Antibody Fv against a MoaD/ThiS family protein from Planctomycetota: design review

Target, a MoaD/ThiS family protein from Planctomycetota: MVFRVLIFGSLAHELSCASIAVDVPDNASVRDVNEALAASHPHKATFFRGARLAVNHSFRSADALLRAGDEIALVELVGGG
Starting antibody, each chain numbered sequentially: VH: QVQLVQSGAEVKKPGSSVKVSCKASGGTISRLGISWVRQAPGQGLEWMGWILSTYGIVNYAQKFQGRVIITADESSNTAYMELNSLKSEDTAVYYCAKSMDLEKLGSPDHPDNGMDIWGQGTMVTVSS VL: DIVLTQTPLSLPVSLGDQASISCRSSQSLVNSDGNNLLHWYLQKPGQSPKLLIYKASNRFSGVPDRFSGSGSGTDFTLKISRVEAEDLGVYFCSQNLNYPMFTFGAGTKLELK

A model of the two together, with the target as the first chain:
Amino acid sequence: MVFRVLIFGSLAHELSCASIAVDVPDNASVRDVNEALAASHPHKATFFRGARLAVNHSFRSADALLRAGDEIALVELVGGG
Amino acid sequence: QVQLVQSGAEVKKPGSSVKVSCKASGGTISRLGISWVRQAPGQGLEWMGWILSTYGIVNYAQKFQGRVIITADESSNTAYMELNSLKSEDTAVYYCAKSMDLEKLGSPDHPDNGMDIWGQGTMVTVSS
Amino acid sequence: DIVLTQTPLSLPVSLGDQASISCRSSQSLVNSDGNNLLHWYLQKPGQSPKLLIYKASNRFSGVPDRFSGSGSGTDFTLKISRVEAEDLGVYFCSQNLNYPMFTFGAGTKLELK
């Protein structure tokens, strides 16, 4: 499954993009998205592993399973992690 | 198809405020990133700020920080830009434009970083 | 701040001519994905701007194939292979490397000789 993770604020400014594409296994969890972000951006790996992700506008547990078409956004910034 | 329709032209005195509306159709305002861009007569384009209300995001260009307020009202499907403490140099056409569409993110026809749909513009004249 | 410099500022043409418009950036517009965050708009007289080209070279939906964009990094070009009357107006380049903020070039007026 491919998700485009929406990003905002200083992260969007730093990376000069509105979203980051990540490829995760079918039946991936929210945690798997955090790890995919970290793997694709090694210089920010600690940040991405600690980031809070919203799925369909709600925070979910790191173990929550994702479905194709879910809308994923990184809405918490540095220090919240 | 998303369309953006703006409120009519306004004539204002220096020191007053203006609030321009931008009503969406063919889409839901909370699902759209709406940017505001102005153009003084015979001059270029200047980005003022934007809103993506689904995520509670509002950002302003530094030049307008403290004078501009950008909001959205989901019940009327309308975004607003309010510019306070008007000066003659604020005389311009004010545009709203779609700079993000959460329903079309990653689509070949939705450039994540471009402004693909524009309102018709609202002329604001500031004169004594 | 990222400055976009367009040349020429005025481009007189005859219908059927090829037209070429340059946009130069004060710094590279390549983002972390390798995309060039440079876009082209046409503003016809009395109208709002319309997106023509996004990310340097991608034609927006409904834009005729006589429009093409090229370039990378700091130097970008918009070409019109055969100018038609409907192409007359002001062309702007724009960038948003410091997302979500946009800046614009000063414009190039494409006009009849």

The structures and the binding effects reported here are plausible, but all of them are computed predictions, not measurements.

Round 1. The edits were arginine in place of heavy Tyr55 and isoleucine in place of heavy Asp112. Against the baseline, meaning the best design so far and here the starting one, predicted binding was far weaker, so neither was kept. Tyr55, in CDR-H2, had packed against the target's Leu6, Phe8, His57, Glu71 and Ala73 and hydrogen-bonded to Glu71. Asp112, in CDR-H3, had only grazed Ala18. Neither replacement could be placed reliably in the model. Losing the aromatic ring from a partly greasy patch probably hurt, though the pair was not separated.

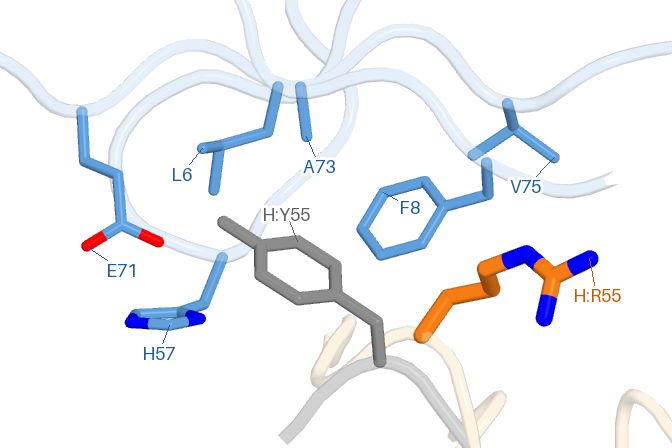
Close-up of arginine (orange) in place of heavy Tyr55 (gray), with the target's Leu6, Phe8, His57, Glu71, Ala73 and Val75 in blue. Dashes in these pictures mark polar contacts in a single prediction; some don't hold up in repeat predictions, and the text doesn't count them.

Round 2. Methionine in place of light Leu97 gave stronger predicted binding and joined the baseline. This CDR-L3 residue hydrogen-bonds through its own backbone to the target's Ser16 and packs against it, and both contacts survived the edit. The one listed gain was nearby, where light Tyr99 now packed against Cys17. That is a thin explanation for the improvement.

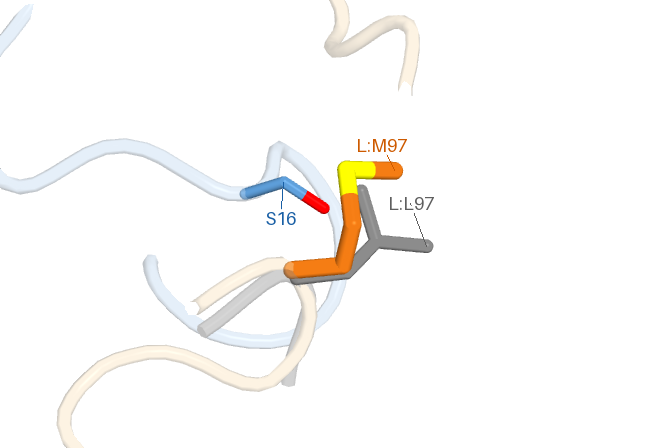
Close-up of methionine in place of light Leu97, with the target's Ser16.

Round 3. Two heavy-chain edits came together: valine in place of Ile57 and glycine in place of Pro111. Predicted binding was again stronger, and both were carried forward. Val57, in CDR-H2, still packed against the target's Phe8, while position 111, in CDR-H3, had no steady target contact before or after. Elsewhere, heavy Met100 gained packing on Ala18, light Tyr99 gained packing on Ser16, and light Asp33 formed a salt bridge with Arg4. That pairing of opposite charges may have helped, but neither edit can be credited alone.

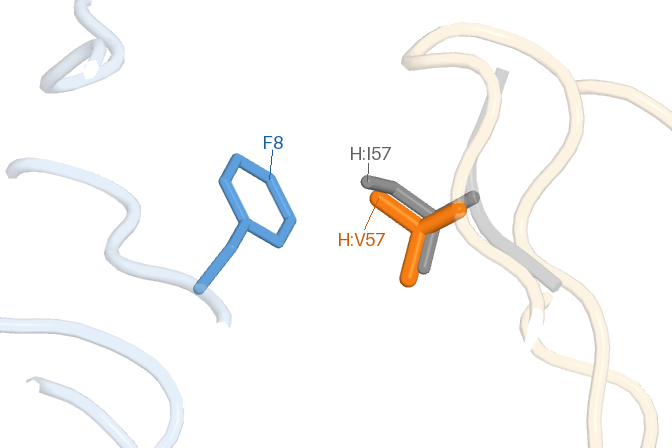
Close-up of valine in place of heavy Ile57, with the target's Phe8.

Round 4. Alanine in place of light Tyr99 made predicted binding far weaker, and the baseline stood. In CDR-L3, Tyr99 had packed across the target's Ala12, Ser16, Cys17 and Ala18. Alanine made only marginal contact with Ala12, His13 and Cys17. As this was a single edit, the likely reason is simple: alanine is too small to fill the space the ring had occupied.

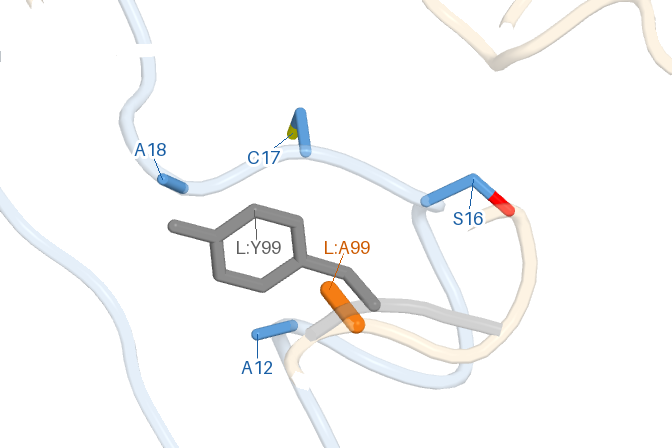
Close-up of alanine in place of light Tyr99, with the target's Ala12, Ser16, Cys17 and Ala18.

Round 5. Here tyrosine replaced heavy Gly106 and glycine replaced light Asn98. The pair gave stronger predicted binding and entered the baseline. Gly106, in CDR-H3, had no steady target contact; Tyr106 packed against the target's Phe3, Arg4 and Gly69, and its side chain hydrogen-bonded to the backbone of Arg4 and Asp70. On the light chain, Asn98 gave up a hydrogen bond and packing with His13, leaving glycine just brushing it. The new tyrosine contacts plausibly outweighed that loss, though the edits were never tested apart.

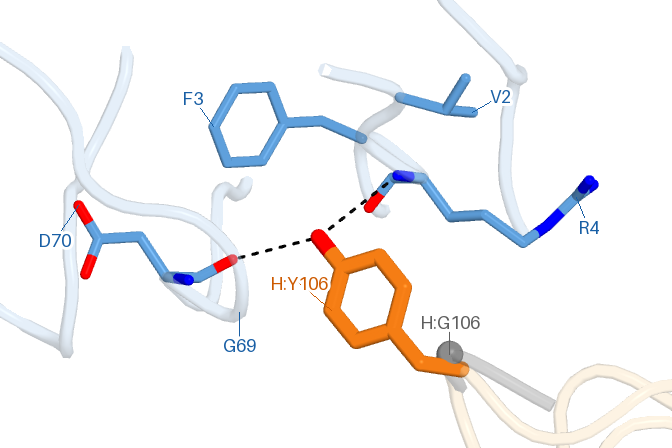
Close-up of tyrosine in place of heavy Gly106, with the target's Val2, Phe3, Arg4, Gly69 and Asp70.

Round 6. With arginine in place of heavy Thr54 and glutamate in place of heavy Leu105, predicted binding was weaker, and the baseline was unchanged. Arg54, in CDR-H2, kept Thr54's packing on the target's His57, adding a backbone hydrogen bond to it and a salt bridge with Glu71. In CDR-H3, Leu105 had packed on Arg4 and Leu6; Glu105 instead met Ala18 and Ser19, with a hydrogen bond to Ser19. Heavy Tyr106 moved onto Leu6, Glu71 and Ile72, losing Phe3 and its bond to Arg4's backbone, and Met100 lost Ala18. Removing a greasy side chain from Leu6 may explain the drop, but the edits were paired.

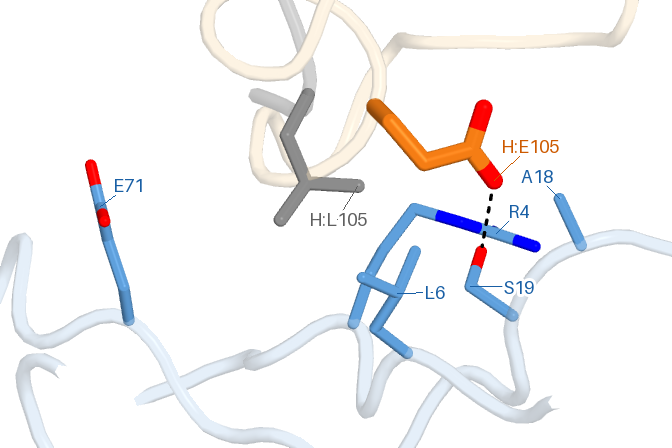
Close-up of glutamate in place of heavy Leu105, with the target's Arg4, Leu6, Ala18, Ser19 and Glu71.

Round 7. Lysine in place of heavy Arg31, together with phenylalanine in place of light Tyr99, left predicted binding weaker, and neither was kept. Arg31, in CDR-H1, had hydrogen-bonded to the target's His57 and formed a salt bridge with Glu71. Lysine has the same charge, yet it made only slight contact with His57. Phe99 kept all four of Tyr99's packing partners. The lost arginine contacts are the likelier cause, but the pairing leaves that open.

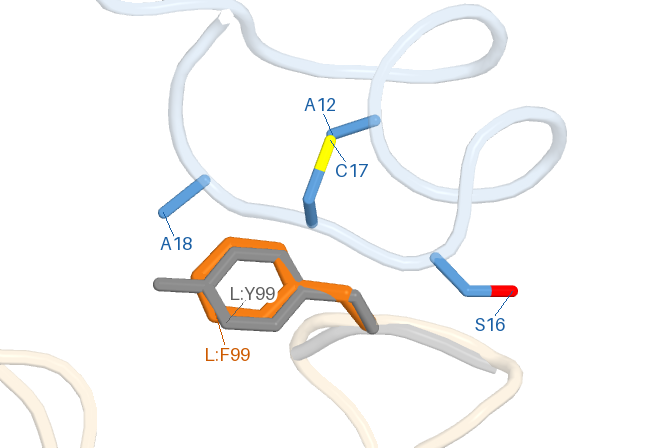
Close-up of phenylalanine in place of light Tyr99, with the target's Ala12, Ser16, Cys17 and Ala18.

Round 8. Tyrosine in place of heavy His110 left predicted binding about the same, so the baseline kept its histidine. This CDR-H3 residue had packed on the target's Arg4 and hydrogen-bonded to it; tyrosine kept only the packing. Met100's contact with Ala18 and light Asp33's salt bridge with Arg4 also disappeared. Those losses would suggest a penalty, and the contacts do not show what offset them.

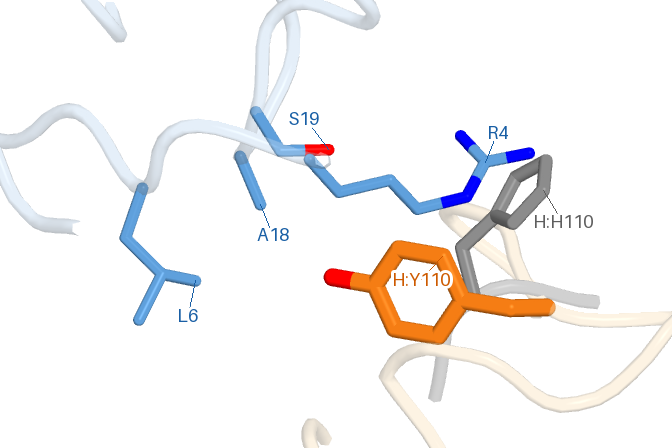
Close-up of tyrosine in place of heavy His110, with the target's Arg4, Leu6, Ala18 and Ser19.

Round 9. Leucine in place of heavy Tyr55 and alanine in place of heavy Leu105 were tried together. Predicted binding was far weaker, and the baseline stood. Leu55 still packed on the target's Phe8, His57 and Ala73, but lost Leu6 and the hydrogen bond to Glu71. Ala105 held Leu6 and lost Arg4. The whole binding pose shifted: Trp50 and Met100 moved onto Phe8 and Tyr106 onto Leu6, while Met100 left Ala18, Leu102 left Leu6 and Tyr106 left Phe3. Both replacements are smaller, which may have loosened the fit, with no way to divide the blame.

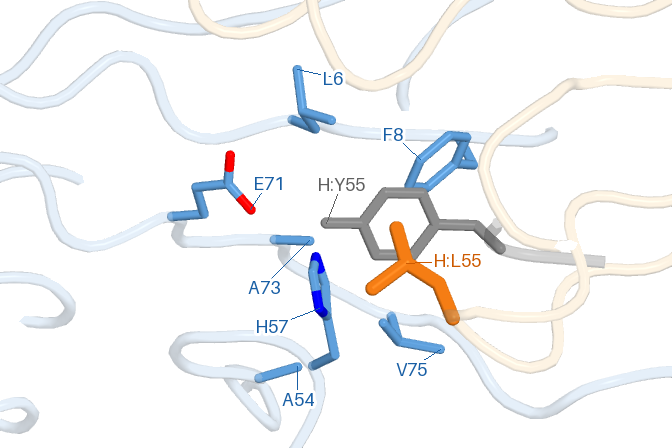
Close-up of leucine in place of heavy Tyr55, with the target's Leu6, Phe8, Ala54, His57, Glu71, Ala73 and Val75.

Round 10. Tyrosine in place of heavy Leu102 and lysine in place of heavy Tyr106, both in CDR-H3, gave far weaker predicted binding and were dropped. Tyr102 kept the packing on the target's Leu6. Lys106, however, was left with a faint touch on Gly69, losing Phe3, Arg4 and both hydrogen bonds to the target's backbone. A positive charge near Arg4 is a plausible problem, although the edit at 102 may have contributed.

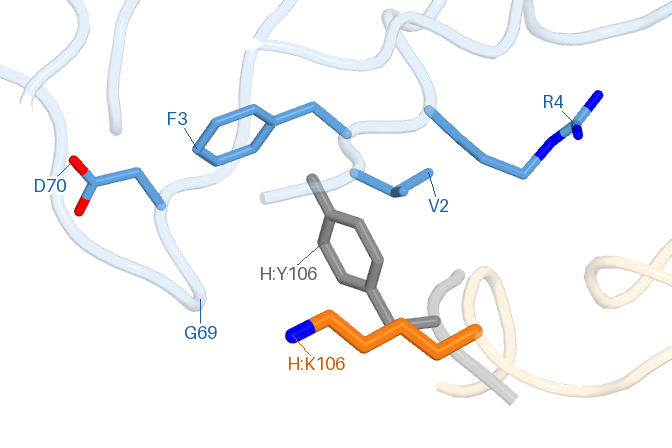
Close-up of lysine in place of heavy Tyr106, with the target's Val2, Phe3, Arg4, Gly69 and Asp70.

Round 11. The edits were histidine in place of heavy Leu102 and glycine in place of light Ser32. Predicted binding was far weaker, and the baseline held. Leu102 had packed on the target's Leu6. Ser32, in CDR-L1, had packed on Leu15 and hydrogen-bonded to its backbone through both backbone and side chain. Neither new residue was confidently positioned. Glycine has no side chain to replace serine's bond, which may be part of the loss.

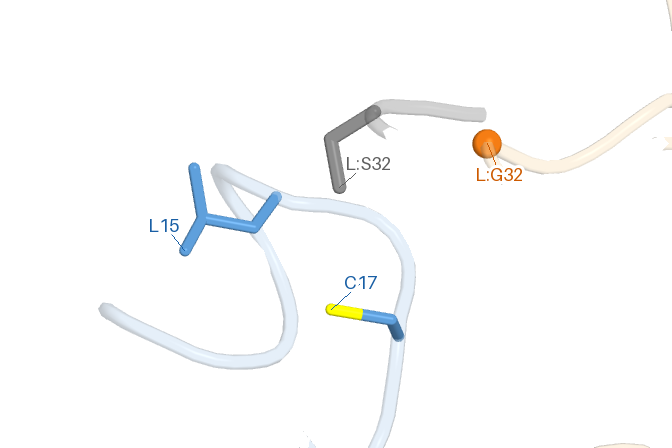
Close-up of glycine in place of light Ser32, with the target's Leu15 and Cys17.

Round 12. Proline in place of heavy Val57 and asparagine in place of heavy Leu105 made predicted binding far weaker, so neither went forward. Pro57 still packed on the target's Phe8. Asn105 lost Arg4 and Leu6 and came only marginally near Glu71. Swapping a greasy side chain for a polar one beside Leu6 is a reasonable suspect, but proline's share is unknown.

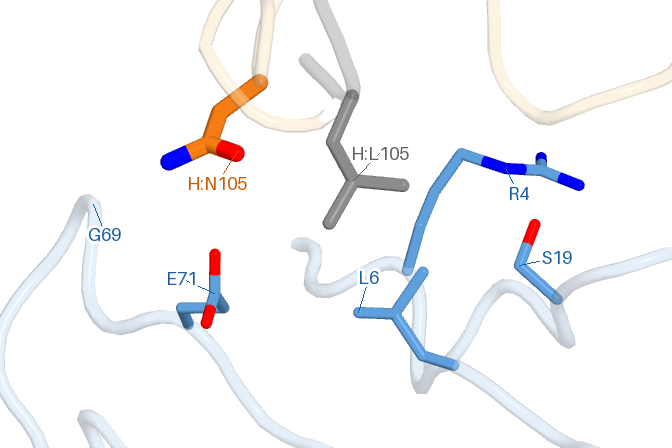
Close-up of asparagine in place of heavy Leu105, with the target's Arg4, Leu6, Ser19, Gly69 and Glu71.

Round 13. Isoleucine in place of heavy Tyr55 came with glutamate in place of heavy Asp112, and predicted binding was far weaker; the baseline did not change. Ile55 packed only on the target's Phe8, losing Leu6, His57, Ala73 and the bond to Glu71. Glu112 kept its packing on Ala18 and added a side-chain hydrogen bond to that residue's backbone. Tyr106's bond to Asp70's backbone and light Asp33's salt bridge with Arg4 were lost. The missing tyrosine ring and hydroxyl probably mattered most, though the edits were paired.

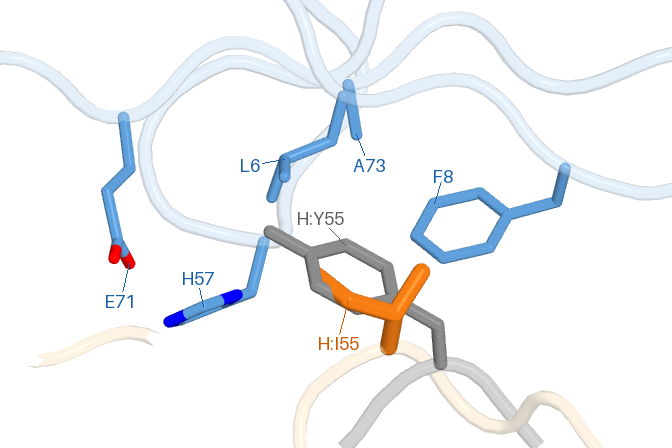
Close-up of isoleucine in place of heavy Tyr55, with the target's Leu6, Phe8, His57, Glu71 and Ala73.

Round 14. Phenylalanine in place of heavy Tyr55, tried alone, also gave far weaker predicted binding and was rejected. The ring still packed on the target's Leu6, Phe8, His57 and Ala73, but the hydrogen bond to Glu71 was gone. Met100 also lost Ala18, Leu102 lost Leu6 and Tyr106 lost Phe3. Since the two side chains differ only by a hydroxyl, that group appears to be important here.

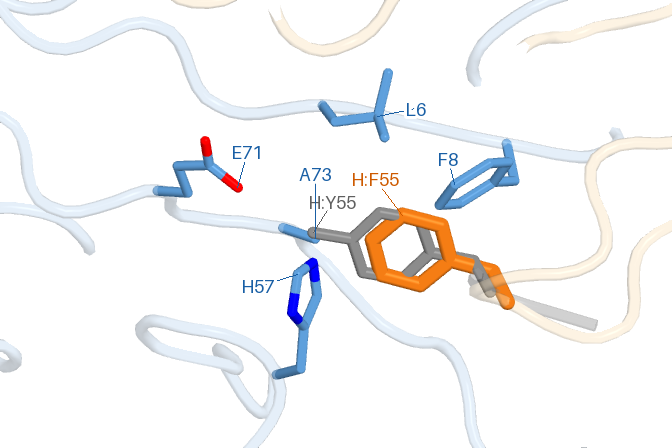
Close-up of phenylalanine in place of heavy Tyr55, with the target's Leu6, Phe8, His57, Glu71 and Ala73.

Round 15. Tyrosine in place of heavy Leu105 and phenylalanine in place of light Tyr99 together made predicted binding far weaker, and the baseline stayed. Tyr105 kept the target's Arg4 and Leu6 and gained packing and a hydrogen bond with Ser19. Phe99 kept Ala12 and Ala18 but lost Ser16 and Cys17. Tyr106 lost Phe3 and its bond to Asp70's backbone. The larger ring at 105 may have disturbed its neighbor, but the contacts do not settle which edit did the harm.

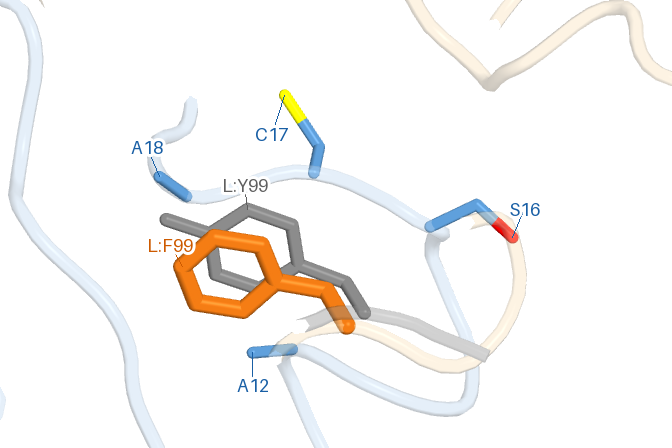
Close-up of phenylalanine in place of light Tyr99, with the target's Ala12, Ser16, Cys17 and Ala18.

Round 16. Arginine in place of heavy Leu102 and leucine in place of light Gly98 gave far weaker predicted binding, and neither was adopted. Leu102 had packed on the target's Leu6, while Gly98 had barely met His13. The model placed neither new side chain with confidence. A charged group facing Leu6 is a likely liability, but the bulk added at 98 cannot be excluded.

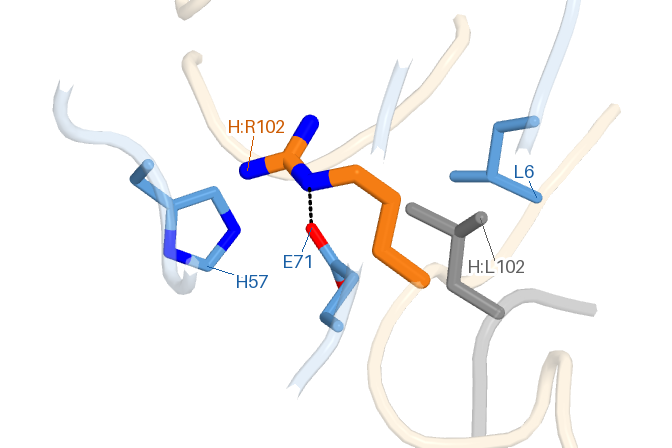
Close-up of arginine in place of heavy Leu102, with the target's Leu6, His57 and Glu71.

The overall best was the baseline set in round 5, with predicted binding far stronger than the start. It carries heavy Val57, Tyr106 and Gly111 and light Met97 and Gly98: VH: QVQLVQSGAEVKKPGSSVKVSCKASGGTISRLGISWVRQAPGQGLEWMGWILSTYGVVNYAQKFQGRVIITADESSNTAYMELNSLKSEDTAVYYCAKSMDLEKLYSPDHGDNGMDIWGQGTMVTVSS VL: DIVLTQTPLSLPVSLGDQASISCRSSQSLVNSDGNNLLHWYLQKPGQSPKLLIYKASNRFSGVPDRFSGSGSGTDFTLKISRVEAEDLGVYFCSQNMGYPMFTFGAGTKLELK

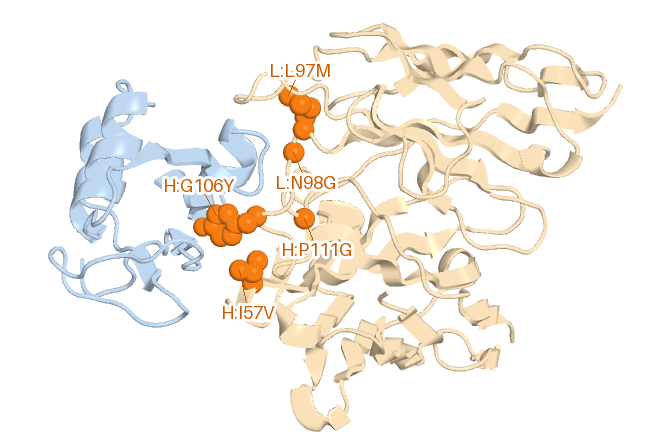
The whole final complex, target pale blue and antibody pale orange, with the side chains that differ from the start as orange spheres.

What the predictions favor is a binder that covers the target's greasy patch and also satisfies the polar groups around it. Heavy Tyr55 is the clearest anchor: it needs both its ring, against Leu6, Phe8, His57 and Ala73, and its hydroxyl, near Glu71. Light Tyr99 needs bulk against the loop around Ser16 to Ala18; alanine failed alone, while phenylalanine lost only in pairs. Leucine is the safest choice at heavy 102 and 105, beside Leu6, since every replacement lost, though always with a partner edit. Tyrosine at heavy 106 suits the stretch from Phe3 to Arg4 and Gly69 to Asp70, and lysine there looks poor. Heavy Arg31, facing His57 and Glu71, and light Ser32, at Leu15, look worth keeping, on paired evidence. Small greasy side chains suit heavy 57, against Phe8, and methionine suits light 97, at Ser16. Heavy 110 tolerates histidine or tyrosine. Best avoided are charged or shortened side chains at heavy 55 and 105, charge at heavy 102, and any gain of one contact that disturbs the tyrosines.